Q: A tryptophan sits on one of the helices at this site. What protein is it part of, and what is the binder?

A: The target is a HigA-family addiction module antidote protein from Pseudomonadota, possibly just one domain. The binder is a nanobody, numbered sequentially along its chain. All structures and outcomes here are computed, not measured.

Q: These are the sequences.

Target: MPALKMTQTEFAQLIGVSRLSVSDLLHEKRALSPEMAVRIATLLRTTPESWLRTQEALSLWEVGQDPKRLLAVKPLSKARLMAS

Starting binder: QVQLVESGGGVVQPGRSLRLSCAASGSLSDIKTIGWYRQAPGKQRELVASIYTRYGSTNYADSVKGRFTISRDNSKNTMYLQMNSLKPEDTAVYYCYARPPLTVIYLLLIPGDYWGQGTQVTVSS

Each mutant is compared with the parent sequence, the best design so far. What outcome would you anticipate for T103V in CDR3?

A: A predicted decline. Neither version has a reliable pose on the target, so contacts cannot explain it.

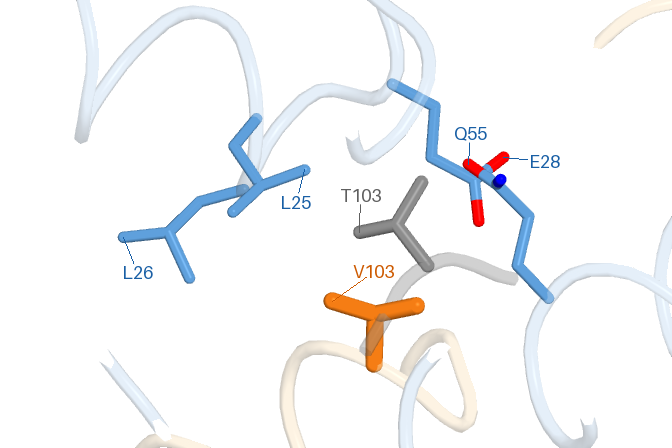
T103V near target Leu26 and Glu28, with the old side chain gray, the new one orange and target residues blue. Throughout, dashed lines are the polar contacts of just the one model drawn; the discussion ignores those that don't recur across predictions.

Q: Tighter or looser binding after Y55S in CDR2?

A: Tighter, by prediction, and the edit is kept. A credible pose emerges, with Ser55 hydrogen-bonding to target Asp66. A small hydroxyl side chain may suit this loop better than a bulky ring.

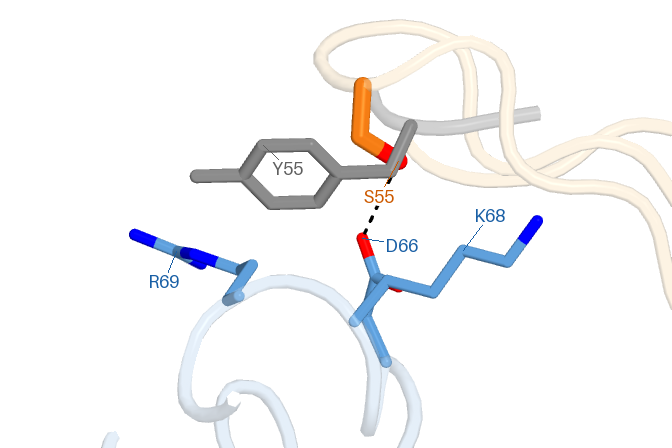
Y55S near target Asp66, Lys68 and Arg69.

Q: Does the binder attach better with S57T and T103W?

A: No, it is predicted to attach far less well, with no dependable pose. Ser57 in the parent hydrogen-bonds to target Asp66 and touches Lys68; Thr103 bonds to the target's Leu26 backbone and touches Glu28. Added bulk at either could interfere.

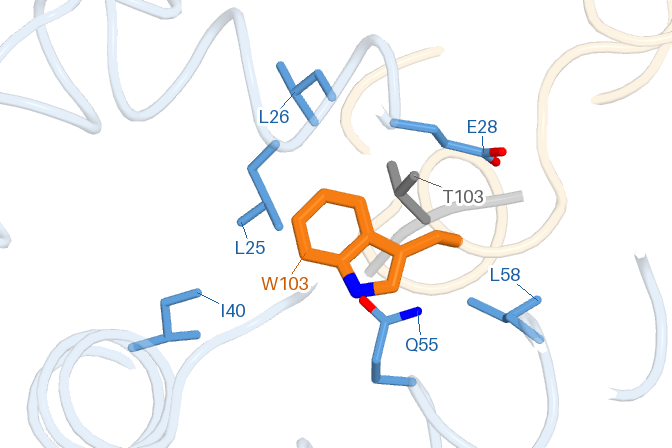
T103W near target Leu25, Leu26 and Glu28.

Q: Does the L107K, L108A mutant show enhanced affinity?

A: No, predicted affinity is greatly diminished and the pose becomes uncertain. Binder Leu107 rests on target Leu58, while Leu108 nestles among target Leu4, Phe11, Leu44 and Trp51. Both edits plausibly give up hydrophobic packing.

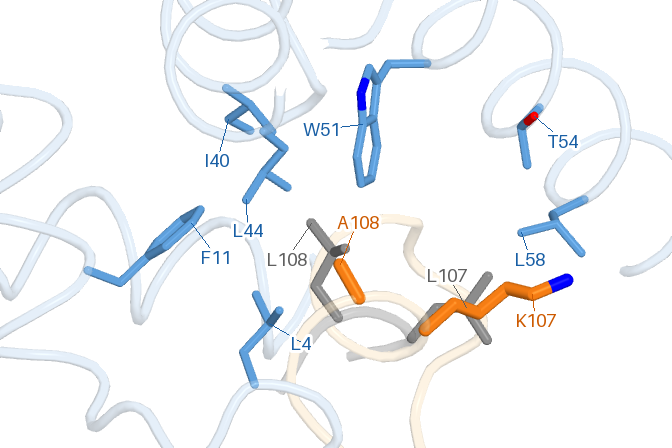
L107K and L108A near target Phe11, Trp51 and Leu58.

Q: What is the expected effect of R54I with L108W?

A: Much weaker binding is expected, with no trustworthy pose. Removing binder Arg54 should ease repulsion from target Arg69, but tryptophan may overfill the pocket around binder Leu108. Their effects cannot be separated.

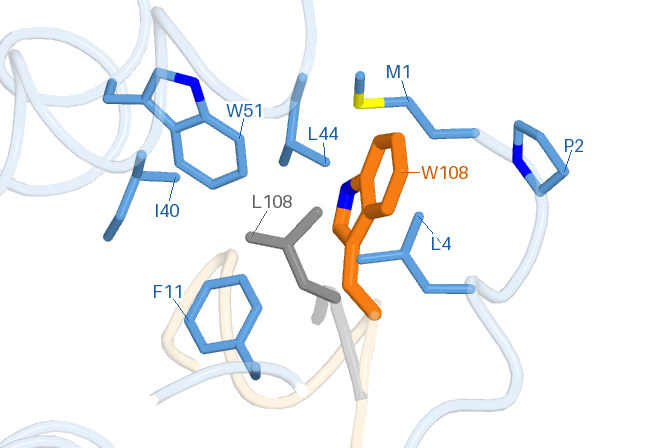
L108W near target Leu4, Phe11, Leu44 and Trp51.

Q: Does the binder become less sticky with Y52W and Y106N?

A: No, it is modelled as about equally sticky, so the parent stays. Trp52 still lies against target Gln65 and Asp66 but lacks tyrosine's bond to the Gln65 backbone. Asn106 trades packing on target Leu26 for a bond to its backbone. Binder Thr103 loses its own bond there, and Arg99 its salt bridge to target Glu62.

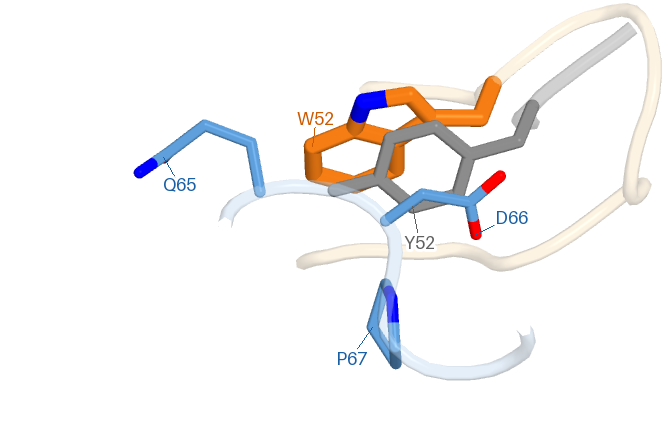
Y52W near target Gln65 and Asp66.

Q: What would you anticipate for I110R in CDR3?

A: A predicted improvement, which carries forward. Isoleucine only grazes target Leu26, whereas arginine lies against target Ala3, and binder Pro111 settles on Leu26. A few contacts disappear elsewhere, so the reason is unclear; a scarcely engaged position may simply suit a polar residue.

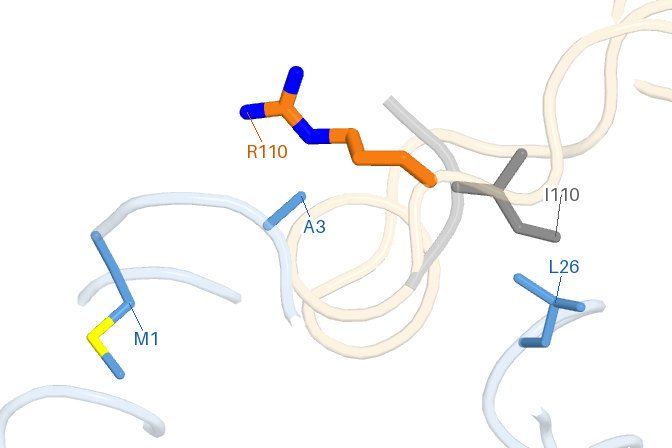
I110R near target Met1, Ala3 and Leu26.

Q: Tighter or looser after D30K and V104A?

A: Much looser in the prediction, with no convincing pose. Asp30 in CDR1 forms a salt bridge with target Lys29, which lysine would likely repel. Alanine would also thin out Val104's packing on target Trp51, Thr54 and Gln55.

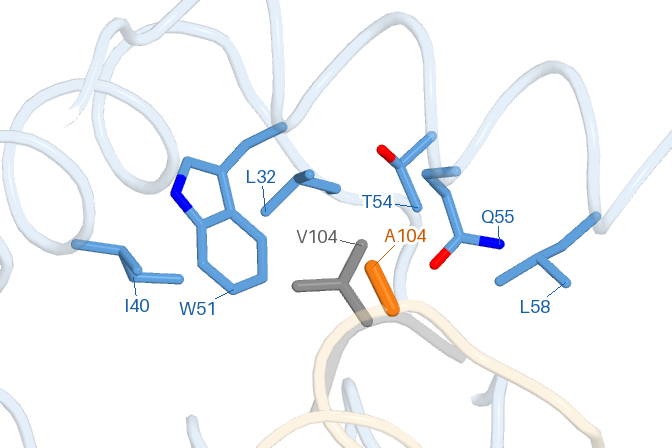
V104A near target Trp51, Thr54 and Gln55.

Q: Does it attach better with P101L and L102N?

A: No, predicted attachment is far poorer, and the pose is unresolved. Binder Pro101 sits against target His27 and Glu28, and Leu102 against target Trp61 and Glu62. Loop rigidity, nonpolar contact or both may be lost.

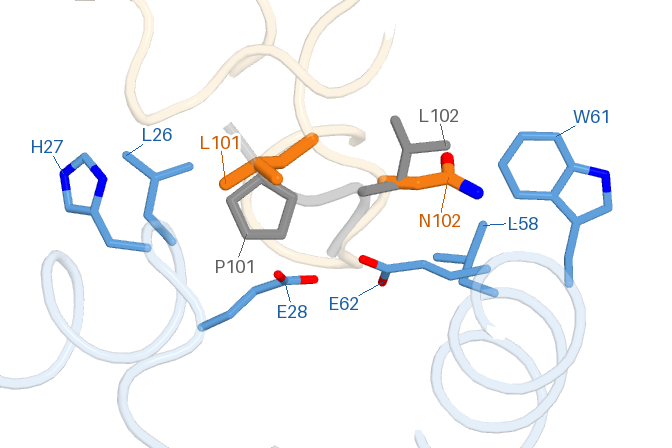
P101L and L102N near target His27, Glu28 and Trp61.

Q: Is affinity enhanced by D30L with P101T?

A: No, computed affinity falls sharply, again without a reliable pose. Leucine cannot keep Asp30's salt bridge to target Lys29, and threonine lacks the ring that Pro101 sets against target His27 and Glu28. Either could matter.

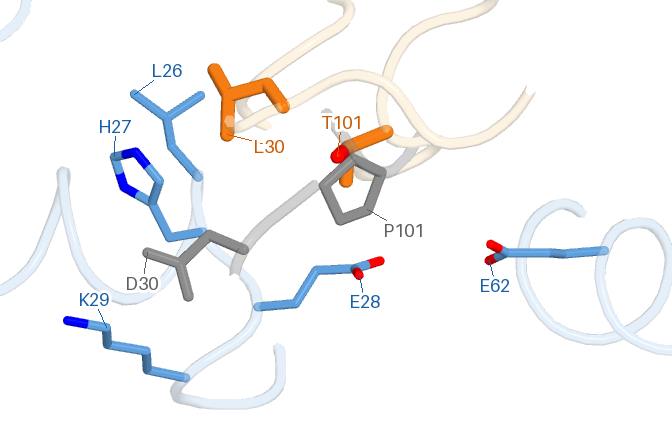
D30L and P101T near target His27, Glu28 and Lys29.

Q: What is the expected effect of P101I alone?

A: It is expected to diminish binding. Isoleucine keeps contact with target Glu28 but not His27. Binder Asp30 also loses its salt bridge, and Ser57 its bond to target Asp66, suggesting that proline helps position the wider interface.

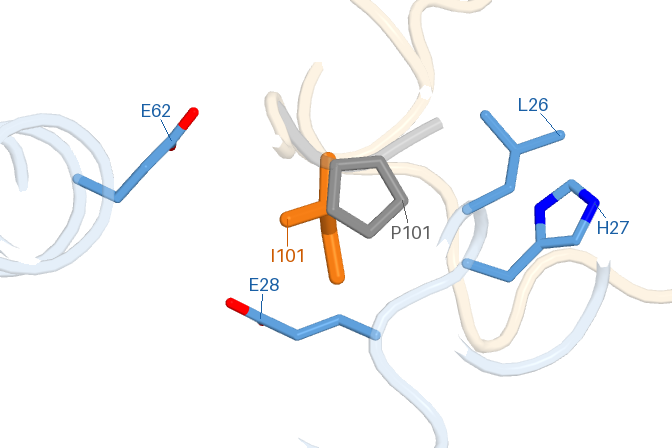
P101I near target His27 and Glu28.

Q: Does the binder become less sticky with S55N and L108Q?

A: Yes, far less by prediction, with no credible pose. Ser55 in the parent bonds to target Asp66 and touches Lys68, where asparagine might fit poorly. Gln108 would bring a polar amide into the oily pocket beside target Phe11 and Trp51.

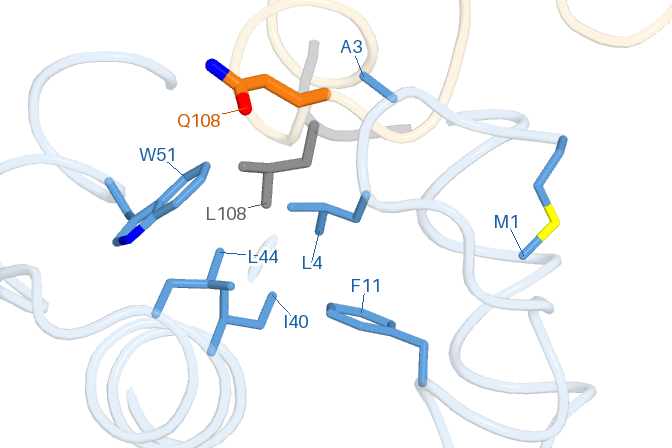
L108Q near target Leu4, Phe11 and Trp51.

Q: What would you anticipate for L107Y with P111Q?

A: A predicted improvement, and both are retained. Binder position 107 exchanges target Leu58 for packing on Trp51 and a hydrogen bond to the Met1 backbone. Position 111 exchanges target Leu26 for a bond to the Met6 backbone. Binder Leu102 picks up target Leu58 and a bond to Gln55. The new polar groups may help secure the target's N-terminal stretch.

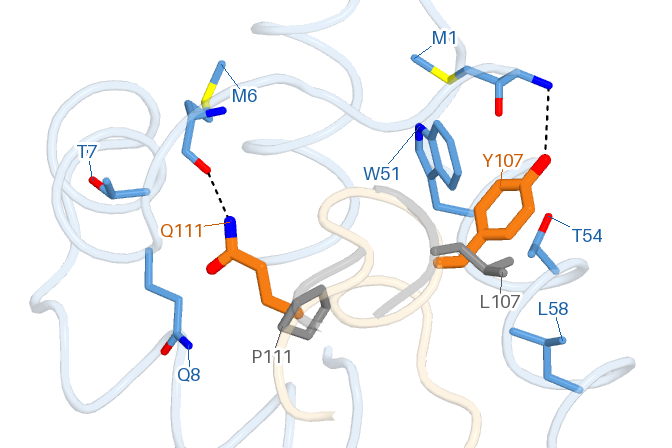
L107Y and P111Q near target Met1, Met6 and Trp51.

Q: Tighter or looser after D30N and T53V?

A: Predicted tighter, making this the parent sequence. Asn30 stays against target His27 and replaces the salt bridge to Lys29 with a hydrogen bond, so charge seems dispensable there. Binder position 53 makes no consistent target contact either way, though neighboring Tyr52 now reaches target Glu62. Neither edit can take sole credit.

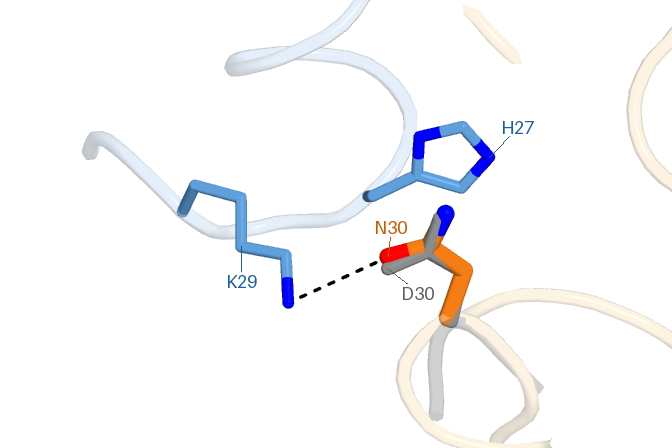
D30N near target His27 and Lys29.

Q: Does it attach better with I31M in CDR1?

A: No, it is predicted to attach much less well. Methionine reaches target His27, where isoleucine has no lasting contact, and binder Lys32 gains a salt bridge to target Glu62. However, Tyr52 leaves Glu62 and binder Arg54 approaches the like-charged target Arg69. These shifts hardly explain so large a drop.

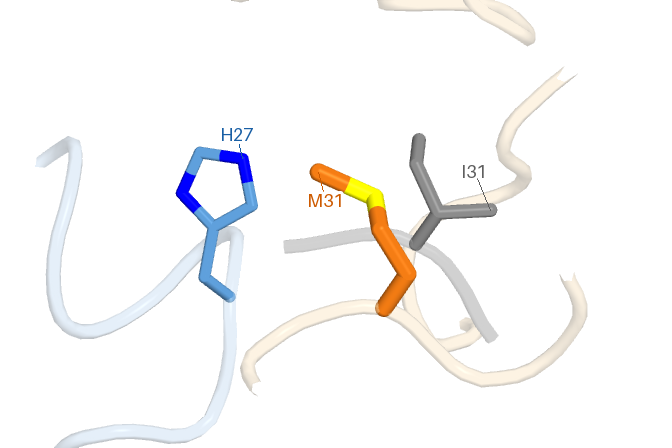
I31M near target His27.

Q: Does K32R enhance affinity?

A: No, modelled affinity is greatly diminished. Lysine lies against target Glu62, while arginine only brushes it. Despite new hydrogen bonds elsewhere, binder Tyr52 and Arg99 both lose Glu62, and Asn30 leaves target His27. The larger charged tip may disturb this cluster.

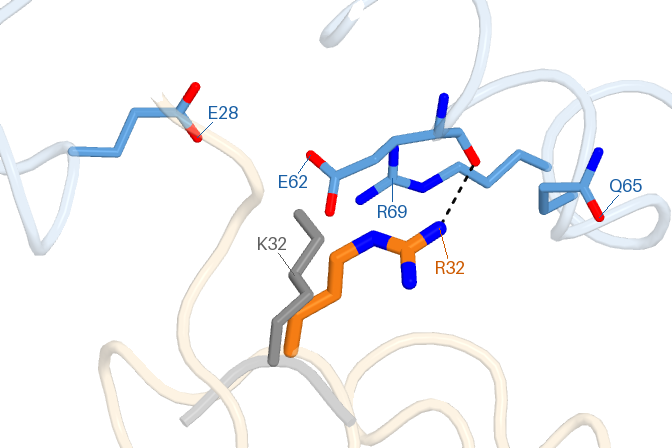
K32R near target Glu62 and Arg69.

Q: What is the expected effect of Y52K?

A: Weaker binding is expected. Lysine keeps tyrosine's contacts with target Gln65 and Asp66 but misses Glu62, and binder Arg54 nears target Arg69. A broad ring probably covers this surface better.

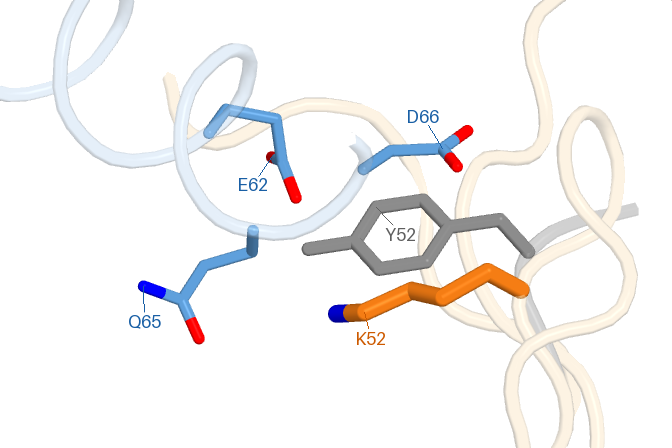
Y52K near target Glu62, Gln65 and Asp66.

Q: Is the binder less sticky with L108I?

A: No, it is predicted to be about as sticky, and leucine stays. Isoleucine keeps the pocket contacts and the backbone bond to target Leu4, and adds Met1, while binder Leu109 slips off Leu4. Similar size and hydrophobicity seem sufficient.

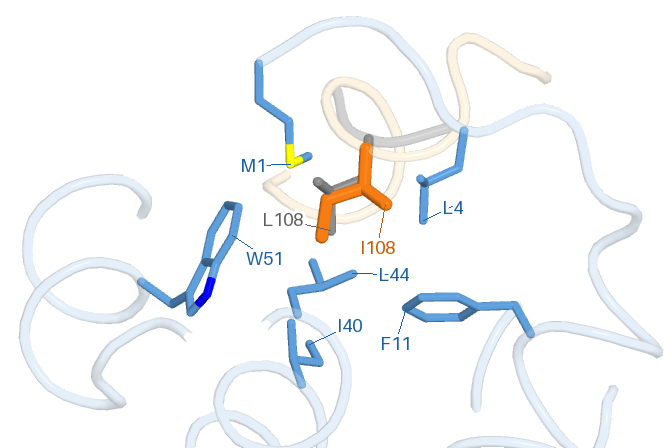
L108I near target Leu4, Phe11, Leu44 and Trp51.

Q: What would you anticipate for Y52K with Q111P?

A: A large predicted decline. Lys52 forms a salt bridge with target Glu62 but leaves Gln65, and binder Leu102 loses its backbone bond to Glu62. Proline forfeits Gln111's bond to the target's Met6 backbone. Y52K alone costs less, suggesting that the glutamine contributes.

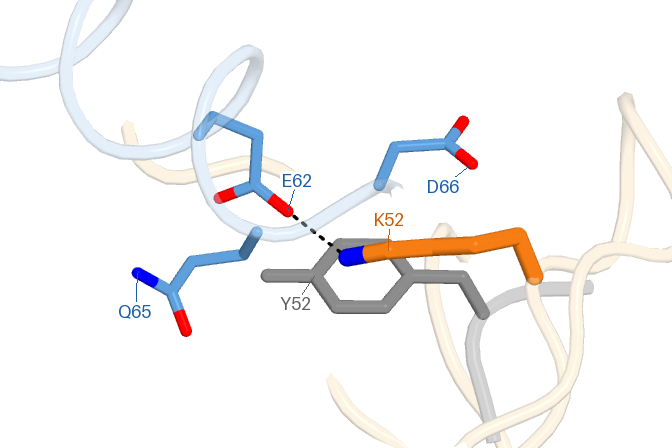
Y52K near target Glu62, Gln65 and Asp66.

Q: Which design is best overall?

A: The one carrying D30N, T53V, Y55S, L107Y, I110R and P111Q. It is predicted to bind far better than the start, with moderate confidence in its interface.

Final binder: QVQLVESGGGVVQPGRSLRLSCAASGSLSNIKTIGWYRQAPGKQRELVASIYVRSGSTNYADSVKGRFTISRDNSKNTMYLQMNSLKPEDTAVYYCYARPPLTVIYYLLRQGDYWGQGTQVTVSS

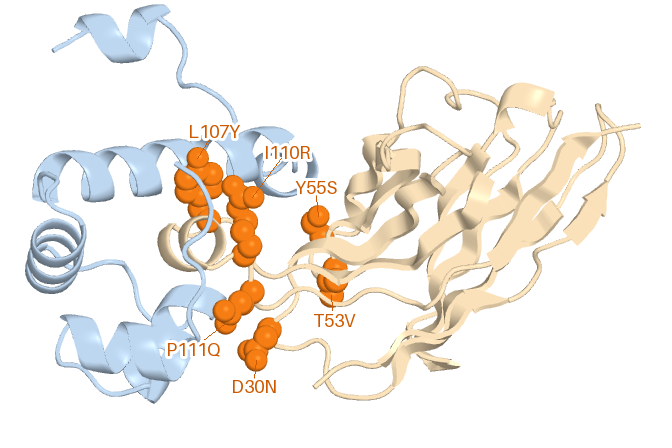
The final complex, target pale blue and binder pale orange, with side chains changed from the start as orange spheres.

Q: What does this target want from a binder?

A: The predictions favor a largely hydrophobic CDR3. Binder position 108 suits leucine or isoleucine, set among target Leu4, Phe11, Leu44 and Trp51. Around it, Leu102, Val104, Ile105 and Leu109 cover more of the helices, while Pro101 meets target His27 and Glu28, and Thr103 bonds to the target's Leu26 backbone. Arg110 and Gln111 suit the N-terminal stretch. Tyr107 arrives with a gain, though its contacts do not persist in the final model.

At the polar edge, they favor binder Asn30 beside target Lys29, small hydroxyls at 55 and 57 for target Asp66, and Lys32, Tyr52 and Arg99 around target Glu62.

They disfavor replacing Pro101, methionine at 31, arginine at 32 and lysine at 52. Tiny, bulky or polar residues at 108 also look best avoided, although that evidence comes only from paired edits.